The target is an SH3b domain-containing protein from Actinomycetes.

Target sequence: MILGGAFLTAPAASAASLPSACNLIVTQTKEASTSVNLRSGPGTSYTSLGILATGVDFTEYCTKDYAWSYGKVTSGANKGKTGWVKYSLLNPVES

Starting nanobody, numbered sequentially along the chain: QVQLQESGGGLVQAGSSLRLACAATGSFFSIYPMGWYRQAPGKQRGMVAIISRGGSTGYADSVKGRFTISRDNAKNTVYLQMNSLKPEDTATYYCHAQELLSGGVVPRARHYWGQGTQVTVSS

Modelled complex:
């Protein structure tokens, strides 16, 4: 009985747990370039879950059309919350 | 490993156009997202435009309809066509490339920046 080849060798959990609105899956660390809303959905009409101060860290999991980033806040007052931030208001973390 | 060189900046009057170019060394850069950021004195760096290898684009709200990003993957070059320039577009413009590194559950990306090219728009 062959047991070793029956399961996936790579984690797929991030893709399976991501909002259907995402159409580009890219995981990376970013930071807020200005004071920016964390929103419940990908648009300015969605409820704000909090405001991220300039420089707050955000792990981006995926995006919608380079317009909205979905991810998790990793610093500051909203640490641990997940939600959507306008893509253009996030800077890549300096190397 | 990777170098980015911007060109095309200058001093122009409001309403003018400029075209920036960013040449990348390295054959693998044709597979990376590339883009433009800008920074005016005393302000945070901010995104202007981004383009994927496949041609999907994103823009800051302040430049939509005026700026167009494009890429020539054979030349590893990205362009920013800037039309209807305004004094508030005055900034140093930086080319950016993003290298996504495979492996693990921890996100890993390497970022490359050019030295910048100055764009000054007088009224």

Every structure and every effect on binding described here comes from computation, not experiment.

Round 1 puts tyrosine in place of both Thr57 and Leu100, and histidine in place of Gln98. Thr57 grazes the target's Asp65 and Tyr66, Leu100 packs against its Val26, and Gln98 hydrogen-bonds to its Gln28. What follows?

Prediction: A large loss. The tyrosines keep the old contacts, but the pose shifts and His98 only brushes Gln28. The missing hydrogen bond may contribute.

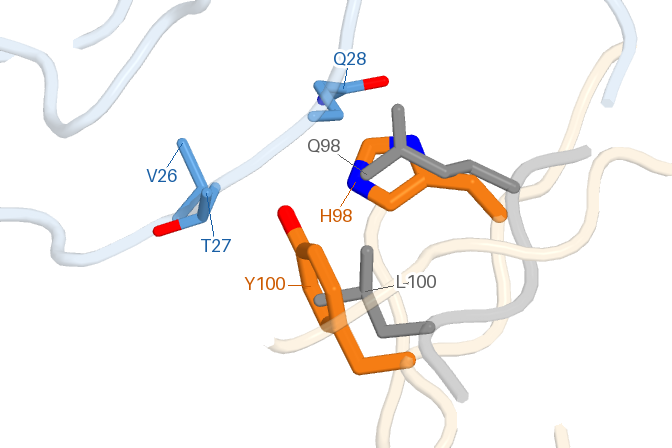
Tyr100 and His98 near target Val26 and Gln28, with old side chains gray, new ones orange and target residues blue. Dashes in these pictures mark polar contacts in a single prediction; some don't hold up in repeat predictions, and the text doesn't count them.

Round 2 tries threonine in place of Ser56, which skims the target's Tyr66, and isoleucine in place of Val106, which has no steady contact. What do two added carbons do?

Prediction: The modelled interface improves, and both mutations enter the baseline. Thr56 rests against Tyr66, while Ile106, in CDR3, meets the target's Ser14, Leu18, Ile25, Val26 and Thr27. Covering this largely nonpolar patch probably helps.

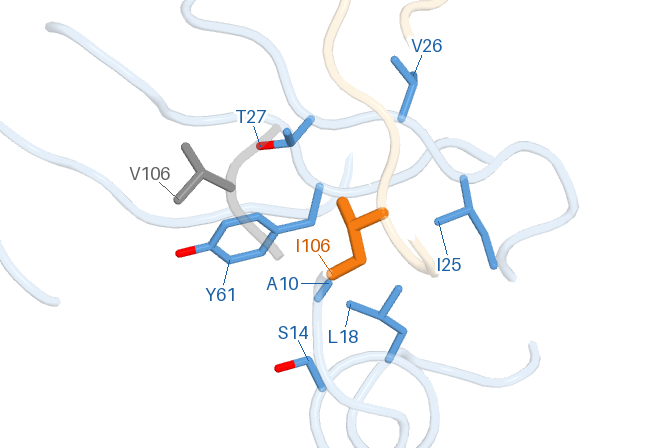
Ile106 near target Leu18, Ile25 and Val26, with the old binder overlaid.

Round 3 has leucine in place of Ile51, which grazes the target's Tyr66, and threonine in place of the newly packed Ile106. How does it fare?

Prediction: The modelled interaction gets much weaker. Neither new residue holds a contact, and the binder's Pro107 loses its backbone hydrogen bond to the target's Thr27. Threonine may be too small and polar to anchor the loop.

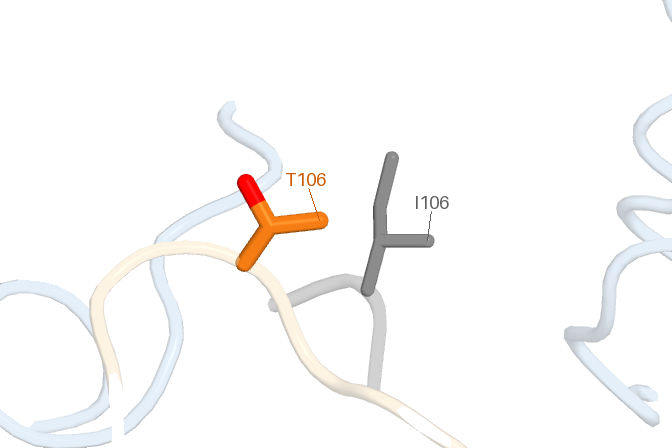
Thr106 with the old binder overlaid and no target residue close enough to draw.

In round 4, what comes of glutamate in place of Ser52, which packs against the target's Tyr66, and arginine in place of Gly58, which brushes it?

Prediction: The pair is predicted to destabilize the complex severely. No reliable pose emerges, so we can only suspect that long, charged side chains crowd Tyr66.

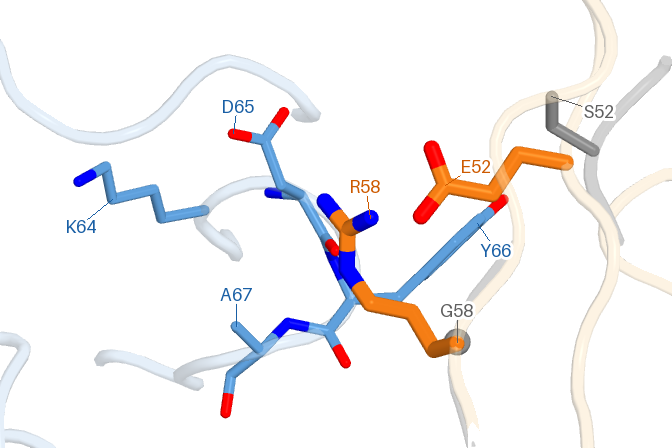
Glu52 and Arg58 overlaid on the baseline pose near target Asp65 and Tyr66.

Round 5 places tryptophan in place of Ile50 and leucine in place of both Thr56 and Tyr59. Ile50 contacts the target's Tyr66 and Tyr87, Thr56 its Tyr66, and Tyr59 just reaches its Ser88. How does CDR2 respond?

Prediction: A large loss, with the binder's placement left uncertain. Tryptophan may be too bulky, though any of the three could be responsible.

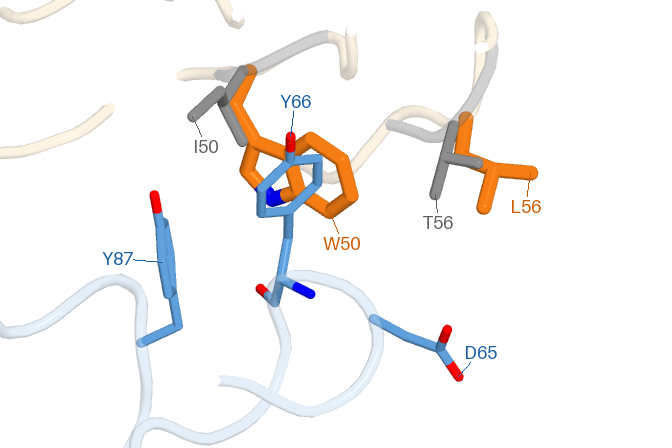
Trp50 and Leu56 overlaid on the baseline pose near target Tyr66 and Tyr87.

Round 6 uses threonine in place of Gln98, tyrosine in place of Arg108 and phenylalanine in place of His111. Gln98 and His111 hydrogen-bond to the target's Gln28, His111 also meets its Pro92, and Arg108 skims its Val26 and Thr27. What happens?

Prediction: The modelled interface deteriorates sharply. Phe111 packs against target Gln28, Val93 and Glu94, but Tyr108 finds no partner and both hydrogen bonds vanish. Packing seems a poor substitute for them.

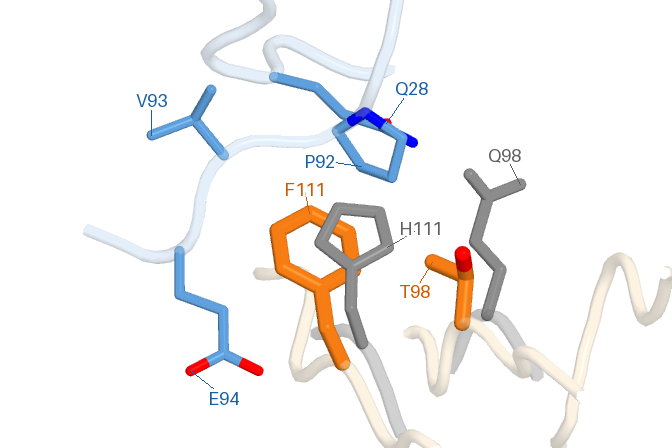
Phe111 and Thr98 near target Gln28, Val93 and Glu94.

Round 7 brings lysine in place of Ser52, alanine in place of Gly104 and valine in place of Ile106. Ser52 lies against the target's Tyr66, Gly104 has no regular partner, and Ile106 covers the nonpolar patch. What should we expect?

Prediction: The set is predicted to be very harmful, yielding no trustworthy pose. Valine previously failed to hold the patch, and lysine may crowd Tyr66.

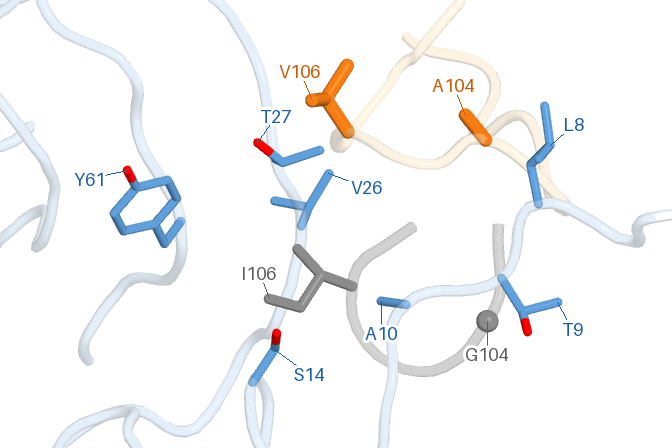
Val106 and Ala104 overlaid on the baseline pose near target Ser14, Val26 and Thr27.

Round 8 tests tyrosine in place of Ile50, tryptophan in place of Gly104 and histidine in place of Arg108. Ile50 touches the target's Tyr66 and Tyr87, Gly104 nothing steadily, and Arg108 its Val26 and Thr27 lightly. What do three rings do?

Prediction: The modelled interaction weakens greatly. Tyr50 keeps only Tyr66, Trp104 gains no partner, and His108 merely grazes Thr27. Losing Tyr87 is a plausible cost.

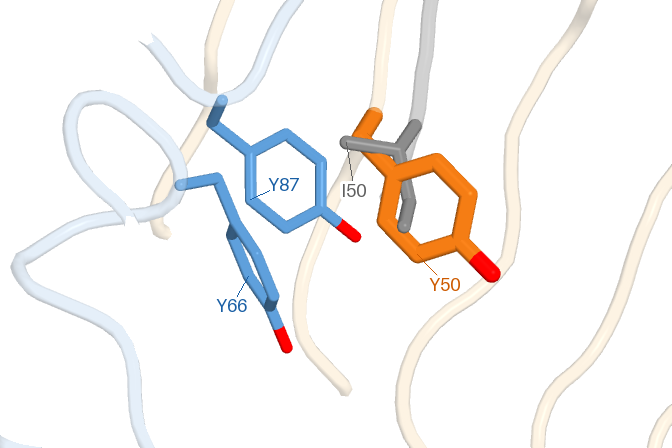
Tyr50 beside target Tyr66 and Tyr87.

Round 9 sets alanine in place of Pro33, which brushes the target's Tyr66, and asparagine in place of His111, which bonds to its Gln28 and contacts its Pro92. Which way does this go?

Prediction: A gain, and both mutations are carried forward. Their own contacts are unchanged, so the benefit may be indirect. The binder's Tyr32 now meets target Leu24 and Val26, and its Gln44 trades packing against target Thr54 for a hydrogen bond to Glu31.

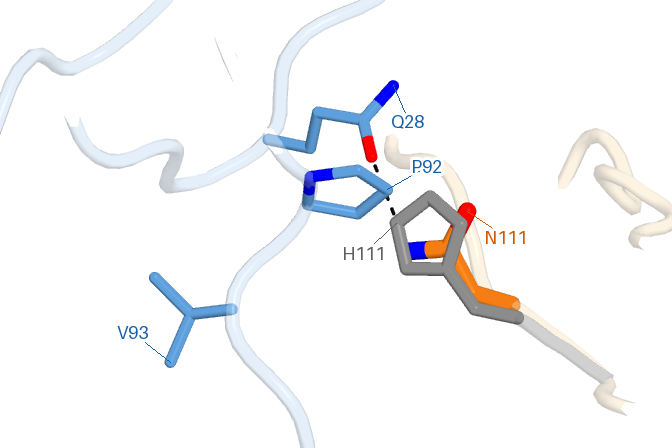
Asn111 near target Gln28 and Pro92.

Round 10 introduces aspartate in place of Gly58, arginine in place of Pro107 and proline in place of Ala109. Gly58 skims the target's Tyr66, the other two pair backbone to backbone with its Thr27, and Ala109 also touches its Gln28. What results?

Prediction: The complex is predicted to be strongly destabilized, with no dependable pose. Proline lacks a backbone NH, so at 109 it could break the pairing.

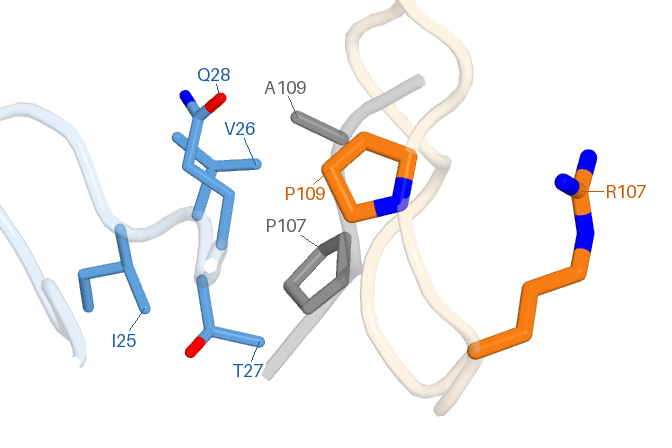
Pro109 and Arg107 overlaid on the baseline pose near target Thr27 and Gln28.

Round 11 combines tyrosine in place of Ile50, which contacts the target's Tyr66 and Tyr87, with lysine in place of Arg108, now against its Thr27. What is the effect?

Prediction: The loss is large. Lys108 preserves both charge and contact, whereas Tyr50 again misses Tyr87, making it the likelier cause. The binder's Gln44 also loses its bond to target Glu31.

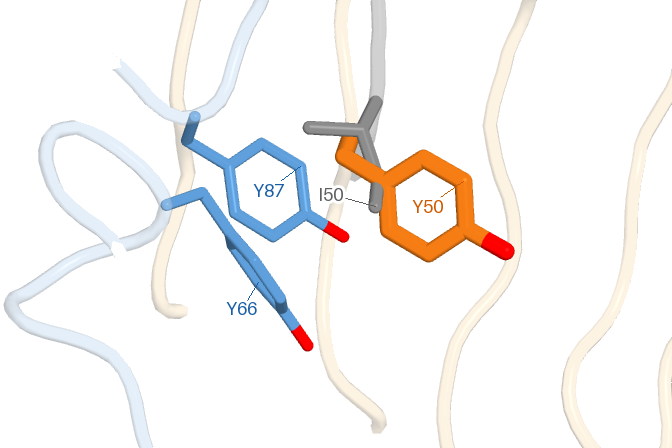
Tyr50 near target Tyr66 and Tyr87.

Round 12 has phenylalanine in place of Ile50, glutamine in place of Tyr59 and tyrosine in place of Asn111. Ile50 meets the two target tyrosines, Tyr59 grazes target Ser88, and Asn111 engages target Gln28 and Pro92. How does the complex respond?

Prediction: The modelled interface deteriorates badly, and no convincing pose remains. Large rings at 50 and 111 may fit poorly.

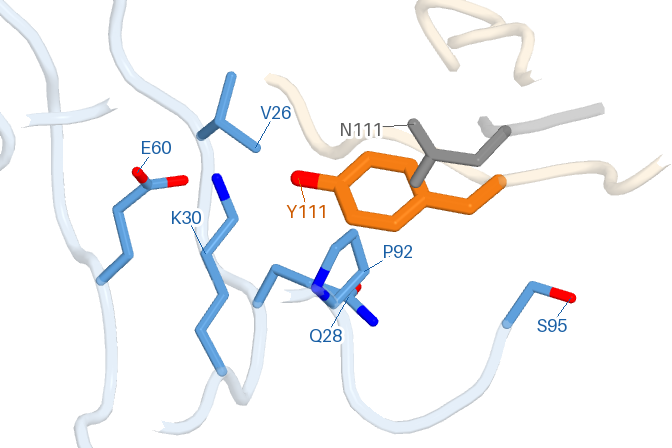
Tyr111 near target Gln28 and Pro92.

In round 13, what follows from tyrosine in place of Ile50 and glycine in place of Thr56, when both old residues contact the target's Tyr66 and Ile50 also its Tyr87?

Prediction: The pair is predicted to be highly harmful. The pose moves, Tyr50 scarcely reaches Tyr66, Gly56 lets go, and the binder's Asn111 and Trp113 lose their hold on target Gln28 and Pro92, respectively. CDR2 packing may help orient the whole binder.

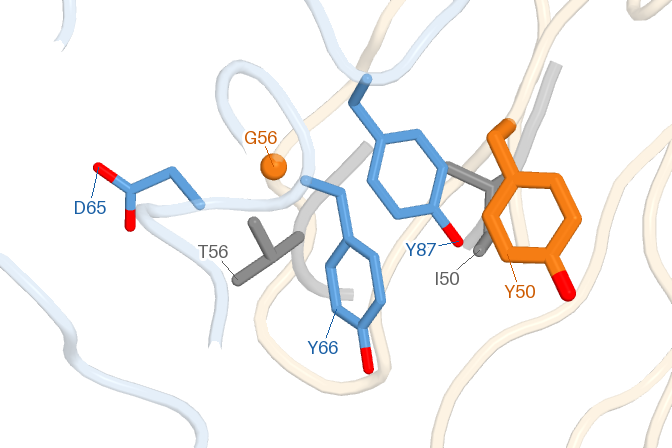
Tyr50 and Gly56 near target Asp65, Tyr66 and Tyr87.

Round 14 puts isoleucine in place of Leu100, which touches the target's Val26, and glutamate in place of Ile106, now against its Ala13, Ser14 and residues 25 to 27. What changes?

Prediction: The modelled interaction gets weaker. Ile100 retains Val26, but Glu106 only skims target Pro11, Ala12 and Thr27. A charge probably suits this patch poorly.

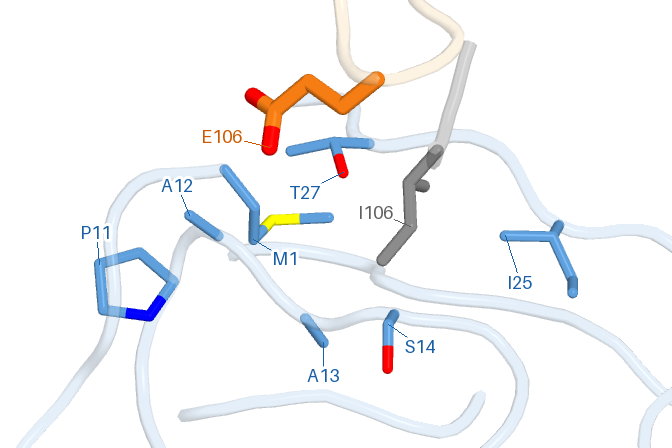
Glu106 near target Pro11, Ala12 and Thr27.

Round 15 pairs aspartate in place of Ile106, on that same patch, with glutamine in place of Asn111, which engages the target's Gln28 and Pro92. Where does this lead?

Prediction: To a large loss and a shifted pose. Asp106 has no lasting contact, Gln111 bonds instead to the backbone of target Val93, and the binder's Pro107 releases target Thr27. CDR3 appears to have lost its anchor.

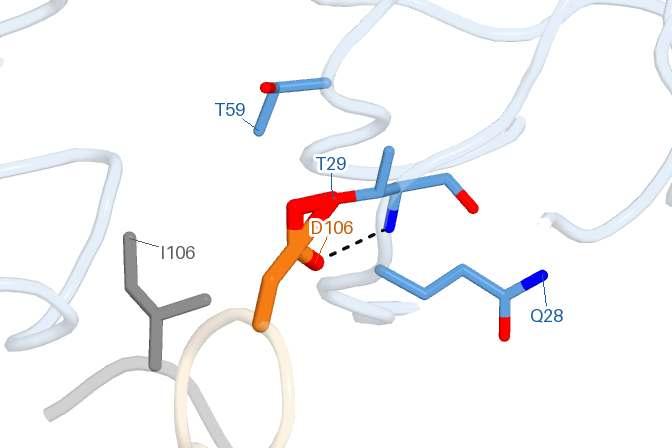
Asp106 near target Gln28, Thr29 and Thr59, with the old binder overlaid.

Round 16 tries leucine in place of His96, glutamate in place of Gln98 and arginine in place of Ser102. His96 now only brushes the target's Pro92, Gln98 only its Gln28 and Tyr87, and Ser102 has no steady partner. What do they do together?

Prediction: They are predicted to stabilize the complex, and all three are kept. Glu98 hydrogen-bonds to Gln28, a plausible source of the gain, while Leu96 and Arg102 hold no contact. The binder's Val105 reaches target Ser14, although round 9's added contacts disappear.

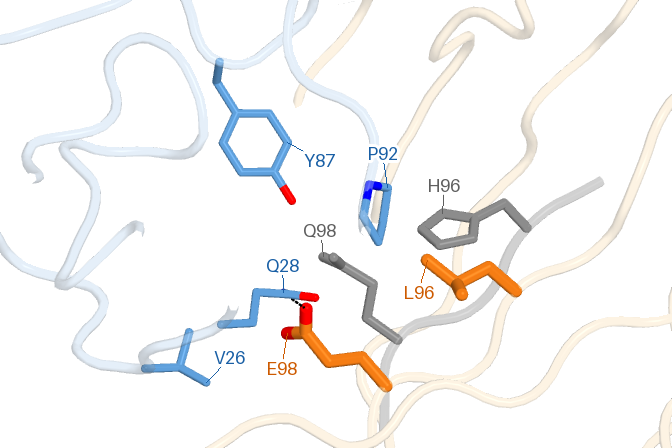
Glu98 and Leu96 near target Gln28 and Pro92.

The best design carries Ala33, Thr56, Leu96, Glu98, Arg102, Ile106 and Asn111. Its interface is confidently modelled, and is a large predicted gain over the start.

Final sequence: QVQLQESGGGLVQAGSSLRLACAATGSFFSIYAMGWYRQAPGKQRGMVAIISRGGTTGYADSVKGRFTISRDNAKNTVYLQMNSLKPEDTATYYCLAEELLRGGVIPRARNYWGQGTQVTVSS

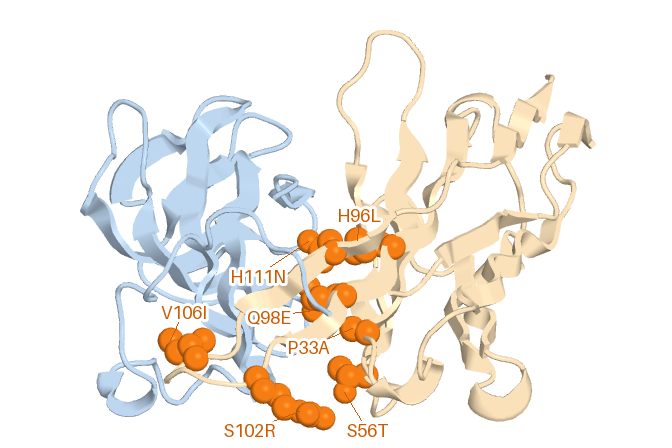
The final complex, with the target pale blue, the binder pale orange and mutated side chains as orange spheres.

What does this target want? Since mutations always came in groups, individual preferences are inferences. In CDR3, the predictions favor isoleucine at 106 on the patch around target Leu18 and Val26, backbone pairing from 107 and 109 to target Thr27, and hydrogen-bonding side chains at 98 and 111 for target Gln28. In CDR2, they favor compact Ile50, Ser52 and Thr56 against target Asp65, Tyr66 and Tyr87.

The untested framework contacts also persist: Tyr37 and Trp113 on target Pro92, Met47 on target Tyr87, and Asp61 in a salt bridge with target Lys86. The predictions argue against aromatic rings at 50, long charged residues at 52, smaller or polar residues at 106, proline at 109, and phenylalanine or tyrosine at 111.